Student: What is the starting design, and how does it sit on its target?

The target is a Cupin 2 conserved barrel domain-containing protein from Aureobasidium: MAPKSRKEAEAEVRGWGFSHVFTWTDRPNAHYPPHTHAGVTTHLVLKGSLTLTYPDDPDPRKEQCHVGDRFDVDANKCHEVWIGPEGCTYVIGE

The binder is an antibody Fv, numbered sequentially along each chain: VH: QVQLQESGPGLVKPSETLSLTCAVSGHSFYSGDEWGWIRQPPGRGLEWIGSILNGGRTFTNPSLKSRATISVDTSKNQFSLKLNSVTAADTAVYYCARFATPPDRREYWGQGTLVTVSS VL: DIQLTQSPSFLSASVGDRVTIICRASQGIDSEVAWYQQKPGKAPKLLIYAIDNLASGVPSRFSGSGSGTEFTLTISSLQPEDFATYYCQQSDLDSWTFGQGTKVEIK

A model of the two together, with the target as the first chain:
């Protein structure tokens, strides 16, 4: 299966109902410490990988996301992200 | 409001070490993901020197990797550049910056400081 | 390293003109192309991030486009405050590179 293009992936995320959609690429091993957003956000991985956790959950677990995976973060939900050793390209909808 | 301020000697002799510090105010140093140094020789274009990520990992321009060291002092909310073995080619305006990243896409730059390498 | 070459290096234009600056990359870039404006004696200012997203506070006359190895900054109607030097920049890989700059001057 051919990888989804940036334009195709952004169109898909817009079809999910997000009004501000863009593609972002993070450096290998970048770290986003625990943080929140005021609104719901979605993420669709196009290249590389990341690890996600919700540190305020009662028994937080790390979840790996790879190409094709989607994860949504609820408004004001604290989350923490580690970018994989190859970097990560993903579409953000907000 | 976030402010970045470069400090350090404006004149450095050839073969010595250029040392600069960037003081960050108005936000926690940990609020941003990538902090870095960019330089611009007089009348020339911009050149990225390197960056430091939250957690201390650094990335450095391959052309400067053997000479450049970027470090952070989280207790003082500062990060620094050391550039060893300078020559006249290292004469430039040096900027520190906080680069845009997904949680906060605002970018913050210092005003720049001219460092001249001359005997 | 990805090298970026801007066209033109120098541009003379009048207020109200549509201005187009092209940035060509030595290899394909997925998403991390930005455009910066710099006025003499000032730090660069981010205009466009992630190819085509307008940075906060930047007038809508600025726009970005492109894919693969060719990217474009457009100013739809040049204003007096837009006379400056413009740089494209990429960060898709481990290092940042900048184009050589395009100086936009009054005709």
């Amino acid at each position: 299966m051919a990888p989804k293009s940036r334009k195709e992936a952004e169109a898909e995320v817009r079809g999910w109902g997000f009004s501000h959609v863009f593609t972002w690429t993070d450096r290998p091993n970048a770290h986003y410490p625990p943080h929140t957003h005021a609104g719901v956000t979605t993420h669709l991985v196009l290249k590389g990988s990341l690890t996600l956790t919700y540190p305020d959950d009662p028994d937080p677990r790390k979840e790996q996301c790879h190409v094709g995976d989607r994860f949504d973060v609820d408004a004001n939900k604290c989350h923490e992200v580690w970018i994989g050793p190859e970097g990560c390209t993903y579409v953000i909808g907000e | 409001q976030v402010q970045l301020q470069e400090s350090g000697p404006g004149l450095v002799k050839p073969s010595e070490t250029l040392s600069l510090t960037c003081a960050v105010s108005g936000h926690s140093f940990y609020s941003g993901d990538e902090w870095g140094w960019i330089r611009q020789p007089p009348g020339r274009g911009l050149e990225w020197i390197g960056s430091i990520l939250n957690g201390g990992r650094t990335f450095t321009n391959p052309s400067l990797k053997s000479r450049a060291t970027i470090s952070v002092d989280t207790s003082k909310n500062q990060f620094s550049l050391k550039l060893n073995s300078v020559t006249a080619a290292d004469t430039a305006v040096y900027y520190c910056a906080r680069f845009a990243t997904p949680p906060d896409r605002r970018e913050y730059w210092g005003q720049g400081t001219l460092v001249t390498v001359s005997s | 390293d990805i090298q970026l070459t801007q066209s033109p290096s120098f541009l003379s234009a009048s207020v109200g003109d549509r201005v187009t600056i092209i940035c060509r990359a030595s290899q394909g870039i997925d998403s991390e192309v930005a455009w910066y404006q710099q006025k003499p004696g000032k730090a660069p200012k981010l205009l466009i991030y992630a190819i085509d997203n307008l940075a906060s506070g930047v007038p809508s006359r600025f726009s970005g486009s492109g894919s693969g190895t060719e990217f474009t900054l457009t100013i739809s109607s040049l204003q007096p405050e837009d006379f400056a030097t413009y740089y494209c920049q990429q960060s898709d890989l481990d290092s940042w590179t900048f184009g050589q700059g395009t100086k936009v001057e009054i005709k």

Tutor: Every structure and outcome here is computed, and none has been tested experimentally. The light chain lies along the target's Phe22–Thr25 strand, with salt bridges to target Arg6 and Lys47. CDR-H3 rests on target Phe22, Trp24, Tyr32 and Ile92. Heavy-chain Glu34, Leu53 and Phe59 gather around target Arg27, with Glu34 pairing with its charge.

Student: What happens with heavy-chain p.Arg57Ile and light-chain p.Asp94Thr?

Tutor: Computed binding goes up, and this mutant becomes the parent, the design that further changes build on. In CDR-H2, Arg57 only grazes target Pro28 and Asn29, whereas Ile57 packs against Asn29. In CDR-L3, Thr94 forms a backbone hydrogen bond to target Arg27, which Asp94 merely brushes. Either change could be responsible.

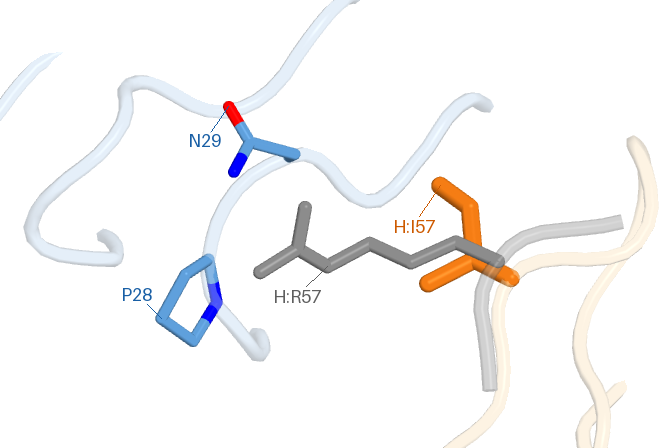
Heavy-chain p.Arg57Ile near target Pro28 and Asn29, with the old side chain gray, the new one orange and target residues blue. Here and below, any dashes link polar atoms that lie close in one sampled model; the text goes by what most predictions agree on, which may be fewer bonds.

Student: What about heavy-chain p.Gly32Tyr with p.Phe59Glu?

Tutor: The predicted effect is strongly negative. Gly32 in CDR-H1 lies just within reach of target His31 and Pro33, and Phe59 in CDR-H2 covers target Arg27 and Pro28. The mutant cannot be placed reliably, so its contacts are unknown. Crowding by tyrosine and loss of the phenyl ring are both plausible causes.

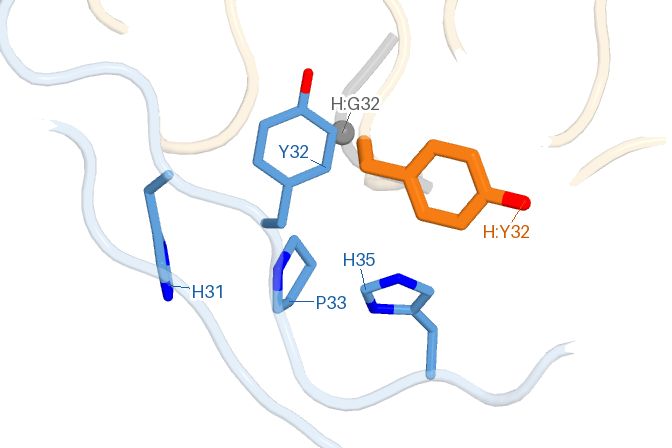
Heavy-chain p.Gly32Tyr with target His31, Tyr32, Pro33 and His35.

Student: And light-chain p.Glu32Asn?

Tutor: It ranks far higher and is carried forward. In CDR-L1, both residues pack against target Trp24 and Thr25 and hydrogen-bond to the Thr25 backbone. Now, though, light-chain Ser31 also reaches Trp24 and that backbone, and heavy-chain Arg105 meets target His20. The shorter, neutral amide may let the loop settle closer to the strand.

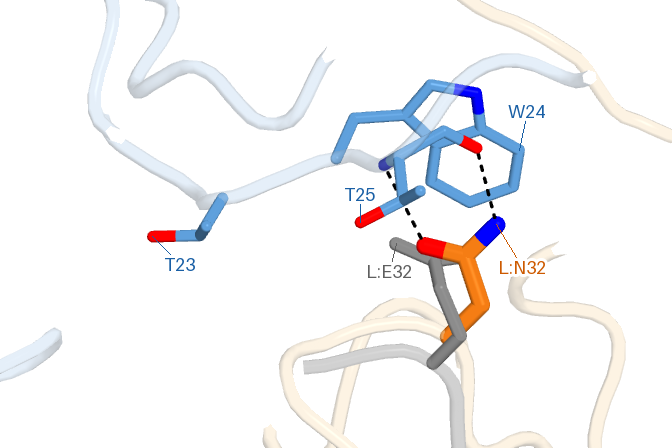
Light-chain p.Glu32Asn with target Thr23, Trp24 and Thr25.

Student: How does heavy-chain p.Pro102Ile fare with light-chain p.Asp30Ser?

Tutor: The pair is predicted to be harmless, without a gain, so the parent stays. In CDR-H3, Ile102 covers target Phe22, Trp24 and Ile92 just as proline does. Ser30 in CDR-L1 gives up the salt bridge to target Lys47, which suggests that bridge is dispensable, unless the two changes offset each other.

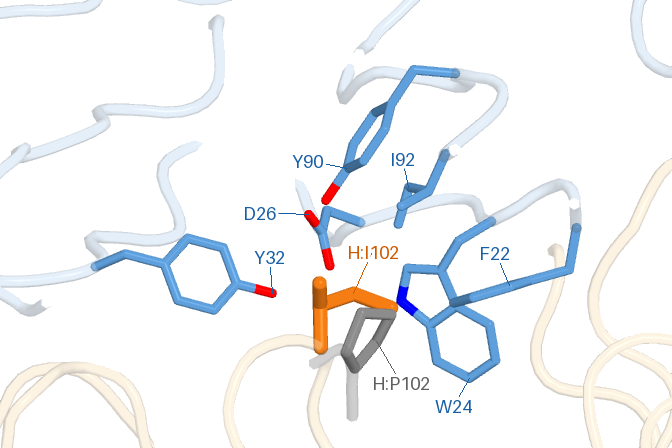
Heavy-chain p.Pro102Ile among target Phe22, Trp24, Tyr32 and Ile92.

Student: What do heavy-chain p.Phe59Tyr and p.Pro103Ile do?

Tutor: Computed binding hardly moves, and neither is kept. Tyr59 still rests on target Arg27 and adds a hydrogen bond to the target's Pro28 backbone. In CDR-H3, Ile103 extends proline's contact with target His37 to Tyr32 and His35. Meanwhile heavy-chain Pro102 loses target Phe22, so gains and losses may cancel.

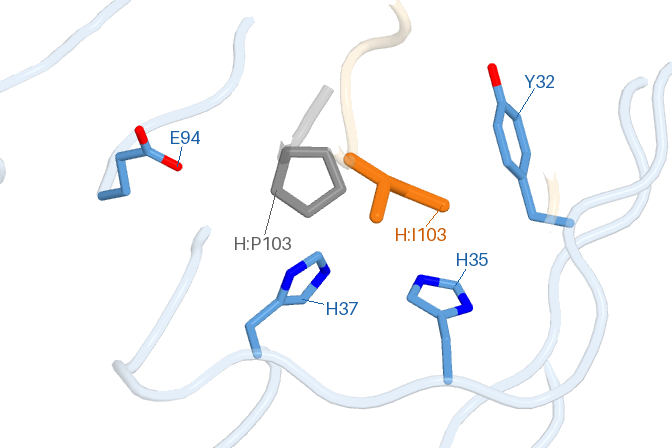
Heavy-chain p.Pro103Ile with target Tyr32, His35, His37 and Glu94.

Student: And heavy-chain p.Pro103Leu by itself?

Tutor: It ranks level with the parent, which stays. Leucine trades target His37 for Tyr32 and His35, and heavy-chain Pro102 again slips off target Phe22. This spot seems to accept larger aliphatic side chains without rewarding them.

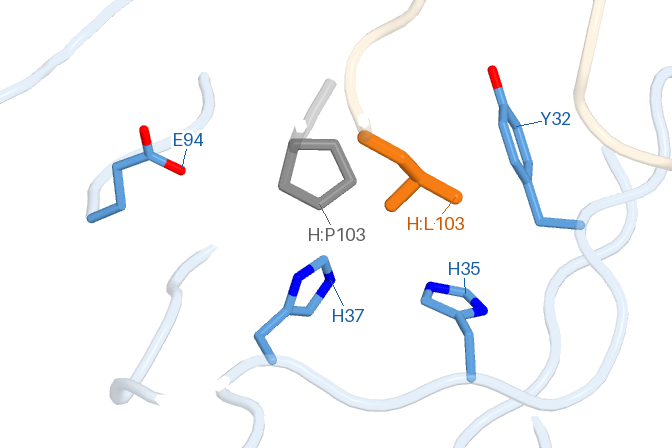
Heavy-chain p.Pro103Leu with target Tyr32, His35, His37 and Glu94.

Student: What comes of heavy-chain p.Glu34Met with light-chain p.Ser91Asn?

Tutor: They are predicted to destabilize the complex severely. Glu34 in CDR-H1 forms a salt bridge with target Arg27, while neutral methionine has no lasting contact. Asn91 in CDR-L3 reaches target Trp24, where serine makes no stable contact, but the binder shifts and heavy-chain Leu53 and Phe59 leave Arg27. The lost charge pair is a likely cause, though it isn't isolated.

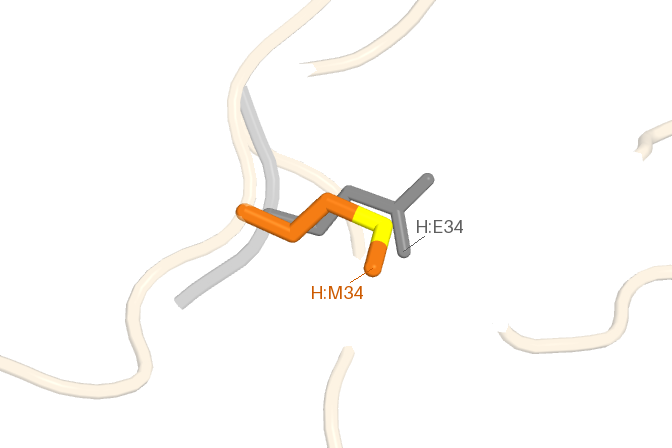
Heavy-chain p.Glu34Met, with the old binder laid onto the new pose and no target residue close enough to draw.

Student: How about heavy-chain p.Ala100Trp and light-chain p.Ser31Ile?

Tutor: Computed binding goes down. In CDR-H3, Trp100 packs against target Phe22 and Trp24, where alanine only skims Trp24. Ile31 keeps target Thr23 and Trp24 and reaches Arg6, but lacks serine's hydroxyl and loses the hydrogen bonds to target Thr25. The added hydrophobic contact may not make up for them.

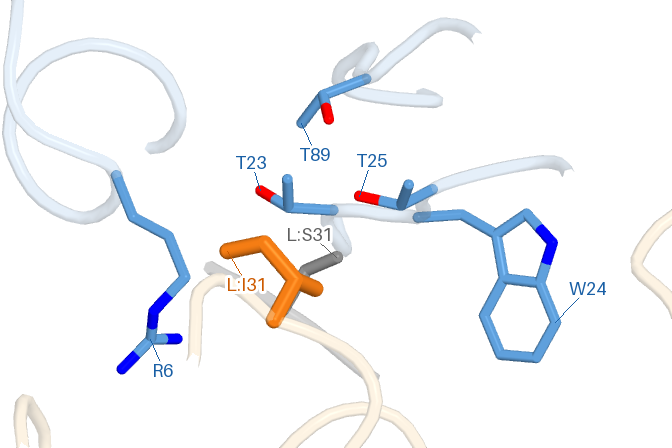
Light-chain p.Ser31Ile with target Arg6, Thr23, Trp24 and Thr25.

Student: What about light-chain p.Asn32Phe with p.Thr94Ala?

Tutor: This mutant ranks far lower. Phe32 still touches target Trp24, but its ring cannot replace the amide's hydrogen bond to the target's Thr25 backbone. Ala94 loses both the backbone bond to target Arg27 and the packing on Pro28. Either loss could contribute.

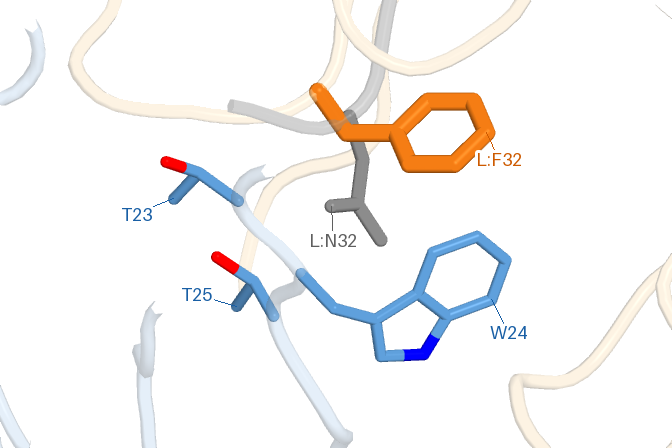
Light-chain p.Asn32Phe with target Thr23, Trp24 and Thr25.

Student: And heavy-chain p.Phe29Met with p.Thr101Ser?

Tutor: These are predicted to stabilize the complex, and both pass into the parent. Position 29 in CDR-H1 has no persistent target contact either way. In CDR-H3, Thr101 skims target Trp24, whereas Ser101 packs against target Tyr32. Heavy-chain Pro103 gains target Ile92 and Glu94, and heavy-chain Asn54 hydrogen-bonds to target His31. Dropping a methyl group may let CDR-H3 seat better, though Met29 could act indirectly.

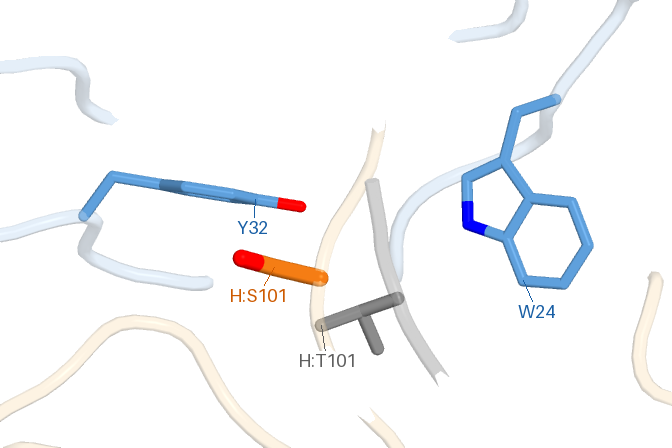
Heavy-chain p.Thr101Ser with target Trp24 and Tyr32.

Student: What happens when heavy-chain p.Phe59Tyr accompanies light-chain p.Asn32Ser?

Tutor: The predicted effect is negative. Tyr59 keeps target Arg27 and swaps packing on Pro28 for a hydrogen bond to its backbone. Ser32 loses target Trp24 and the bond to the Thr25 backbone, perhaps being too short. Since Tyr59 was tolerated in another pairing, serine is the likelier cause.

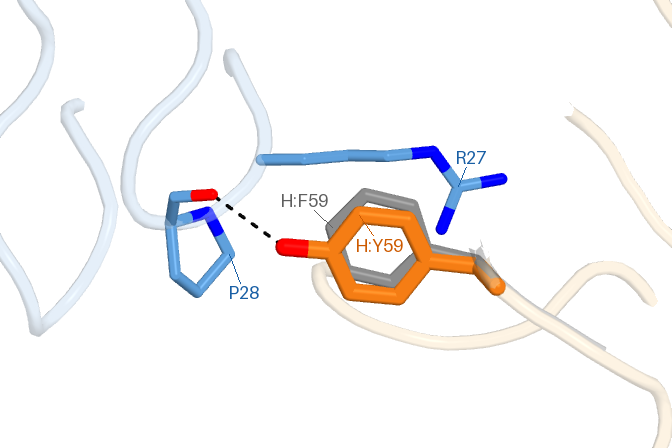
Heavy-chain p.Phe59Tyr with target Arg27 and Pro28.

Student: What does light-chain p.Leu93Ile do?

Tutor: It is predicted to be harmless, but no help, and isn't kept. Both isomers sit in CDR-L3 at the fringe of target Arg27, so their branching probably matters little. Light-chain Asp52 loses its salt bridge to target Lys7 at no evident cost.

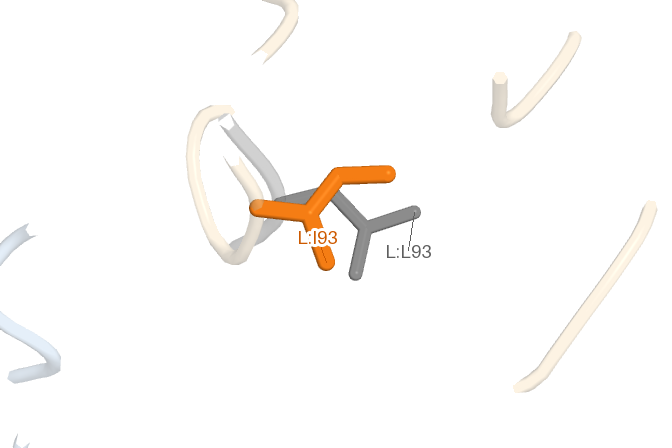
Light-chain p.Leu93Ile, with no target residue close enough to draw.

Student: And heavy-chain p.Phe59Met with light-chain p.Thr94Ser?

Tutor: Together they rank lower. Met59 holds target Arg27 but loses Pro28, while Ser94 preserves the backbone bond to Arg27. Heavy-chain Ser101 and Pro103 also lose CDR-H3 packing seen in the parent. A flexible chain may cover this target loop less well than a flat ring, although Ser94 could share the blame.

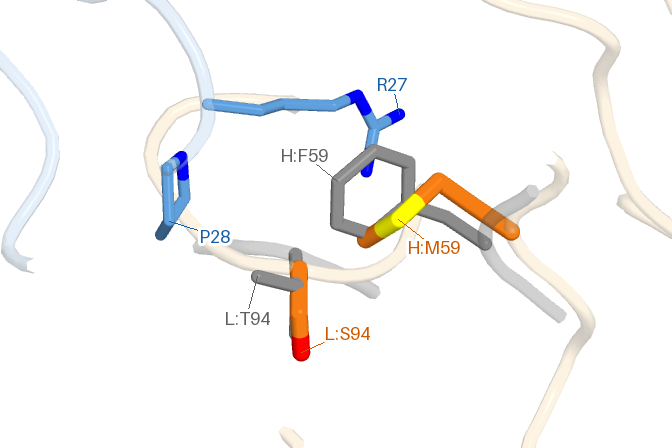
Heavy-chain p.Phe59Met and light-chain p.Thr94Ser with target Arg27 and Pro28.

Student: How does light-chain p.Tyr49Asn fare?

Tutor: It is predicted to be harmful. Tyr49 is a framework residue, yet it hydrogen-bonds to target His20 and packs against Phe22. Asparagine does neither and only grazes target Trp24. Light-chain Asn53 picks up a bond to His20, but apparently cannot stand in for the aromatic ring.

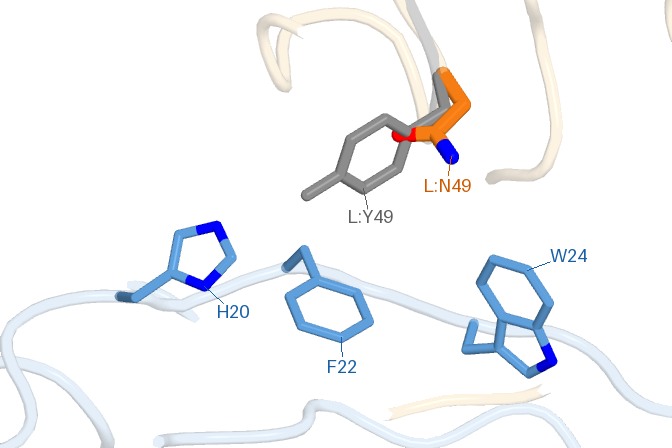
Light-chain p.Tyr49Asn with target His20, Phe22 and Trp24.

Student: What about heavy-chain p.Phe59Glu with light-chain p.Ala50Phe?

Tutor: Computed binding goes down sharply. Glu59 leaves target Arg27 and Pro28, forming no salt bridge despite its charge. In CDR-L2, Ala50 nestles against target Phe22 and Trp24, while Phe50 meets Thr23 instead, perhaps because it cannot fit there. Both mutants carrying Glu59 rank far lower, but each has another change.

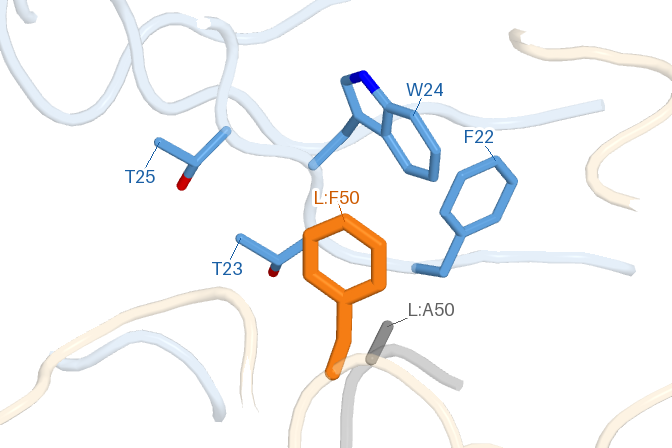
Light-chain p.Ala50Phe with target Phe22, Thr23, Trp24 and Thr25.

Student: And light-chain p.Asn32His?

Tutor: That change alone is predicted to destabilize the complex greatly. Histidine keeps target Trp24 but loses the packing on Thr25 and the bond to its backbone, and light-chain Ser31 leaves target Thr23. Polarity seems insufficient here: the side chain probably needs the right reach and shape too.

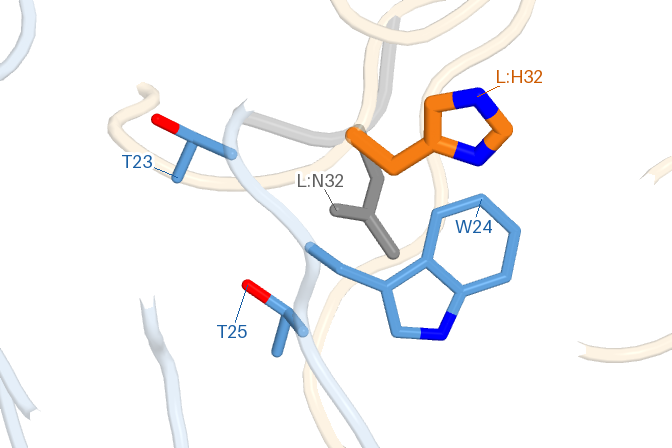
Light-chain p.Asn32His with target Thr23, Trp24 and Thr25.

Student: What comes of heavy-chain p.Pro102Phe with light-chain p.Thr94Asp?

Tutor: The mutant ranks lower. Phe102 keeps target Phe22 and Ile92 but exchanges Trp24 for Tyr32, and heavy-chain Pro103 loses target Ile92 and Glu94. The ring may be too bulky where isoleucine was tolerated. Asp94, the starting residue, retains the backbone bond to target Arg27, so that bond doesn't require threonine, and the contacts leave Asp94's role unclear.

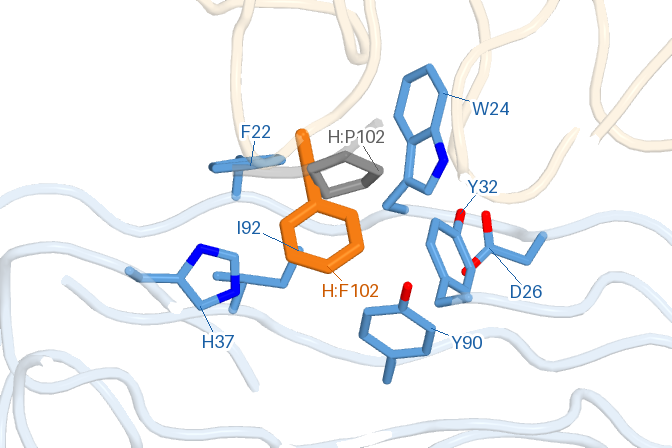
Heavy-chain p.Pro102Phe among target Phe22, Trp24, Tyr32 and Ile92.

Student: Which design is best overall?

Tutor: The one carrying heavy-chain p.Phe29Met, p.Arg57Ile and p.Thr101Ser with light-chain p.Glu32Asn and p.Asp94Thr. It ranks far higher than the start, and its interface is predicted with confidence.

Its sequence is: VH: QVQLQESGPGLVKPSETLSLTCAVSGHSMYSGDEWGWIRQPPGRGLEWIGSILNGGITFTNPSLKSRATISVDTSKNQFSLKLNSVTAADTAVYYCARFASPPDRREYWGQGTLVTVSS VL: DIQLTQSPSFLSASVGDRVTIICRASQGIDSNVAWYQQKPGKAPKLLIYAIDNLASGVPSRFSGSGSGTEFTLTISSLQPEDFATYYCQQSDLTSWTFGQGTKVEIK

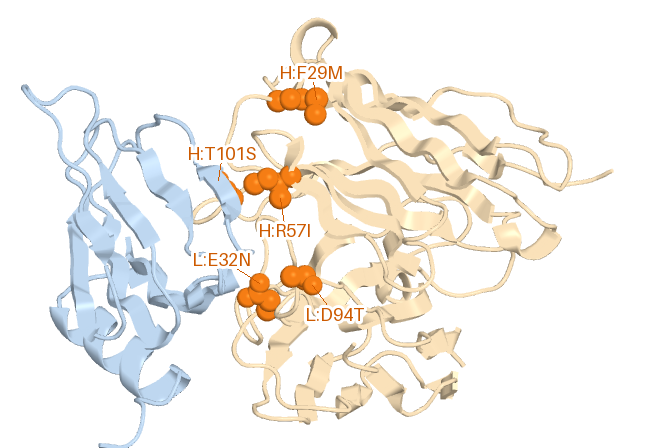
The whole final complex, with the target pale blue, the binder pale orange and side chains that differ from the start as orange spheres.

Student: So what does this target want from a binder?

Tutor: Along the target's Thr23–Thr25 stretch, the predictions favor compact hydrogen-bonding side chains: light-chain Ser31 and especially Asn32. Against target Phe22 and Trp24, they favor aromatic light-chain Tyr49, small light-chain Ala50, and proline or isoleucine at heavy-chain 102, with Ser101 beside target Tyr32. Around target Arg27, they favor acidic heavy-chain Glu34 and an aromatic ring at heavy-chain 59, with heavy-chain Ile57 and light-chain Thr94 nearby. Heavy-chain 103 and light-chain 30 and 93 appear more forgiving.

The clearest things to avoid, by these predictions, are histidine at light-chain 32 and asparagine at light-chain 49. On the weaker evidence of paired changes, they also disfavor phenylalanine or serine at light-chain 32, removing the heavy-chain Glu34 charge or light-chain Ser31 hydroxyl, glutamate at heavy-chain 59, and large rings at heavy-chain 32, 100 and 102 or light-chain 50.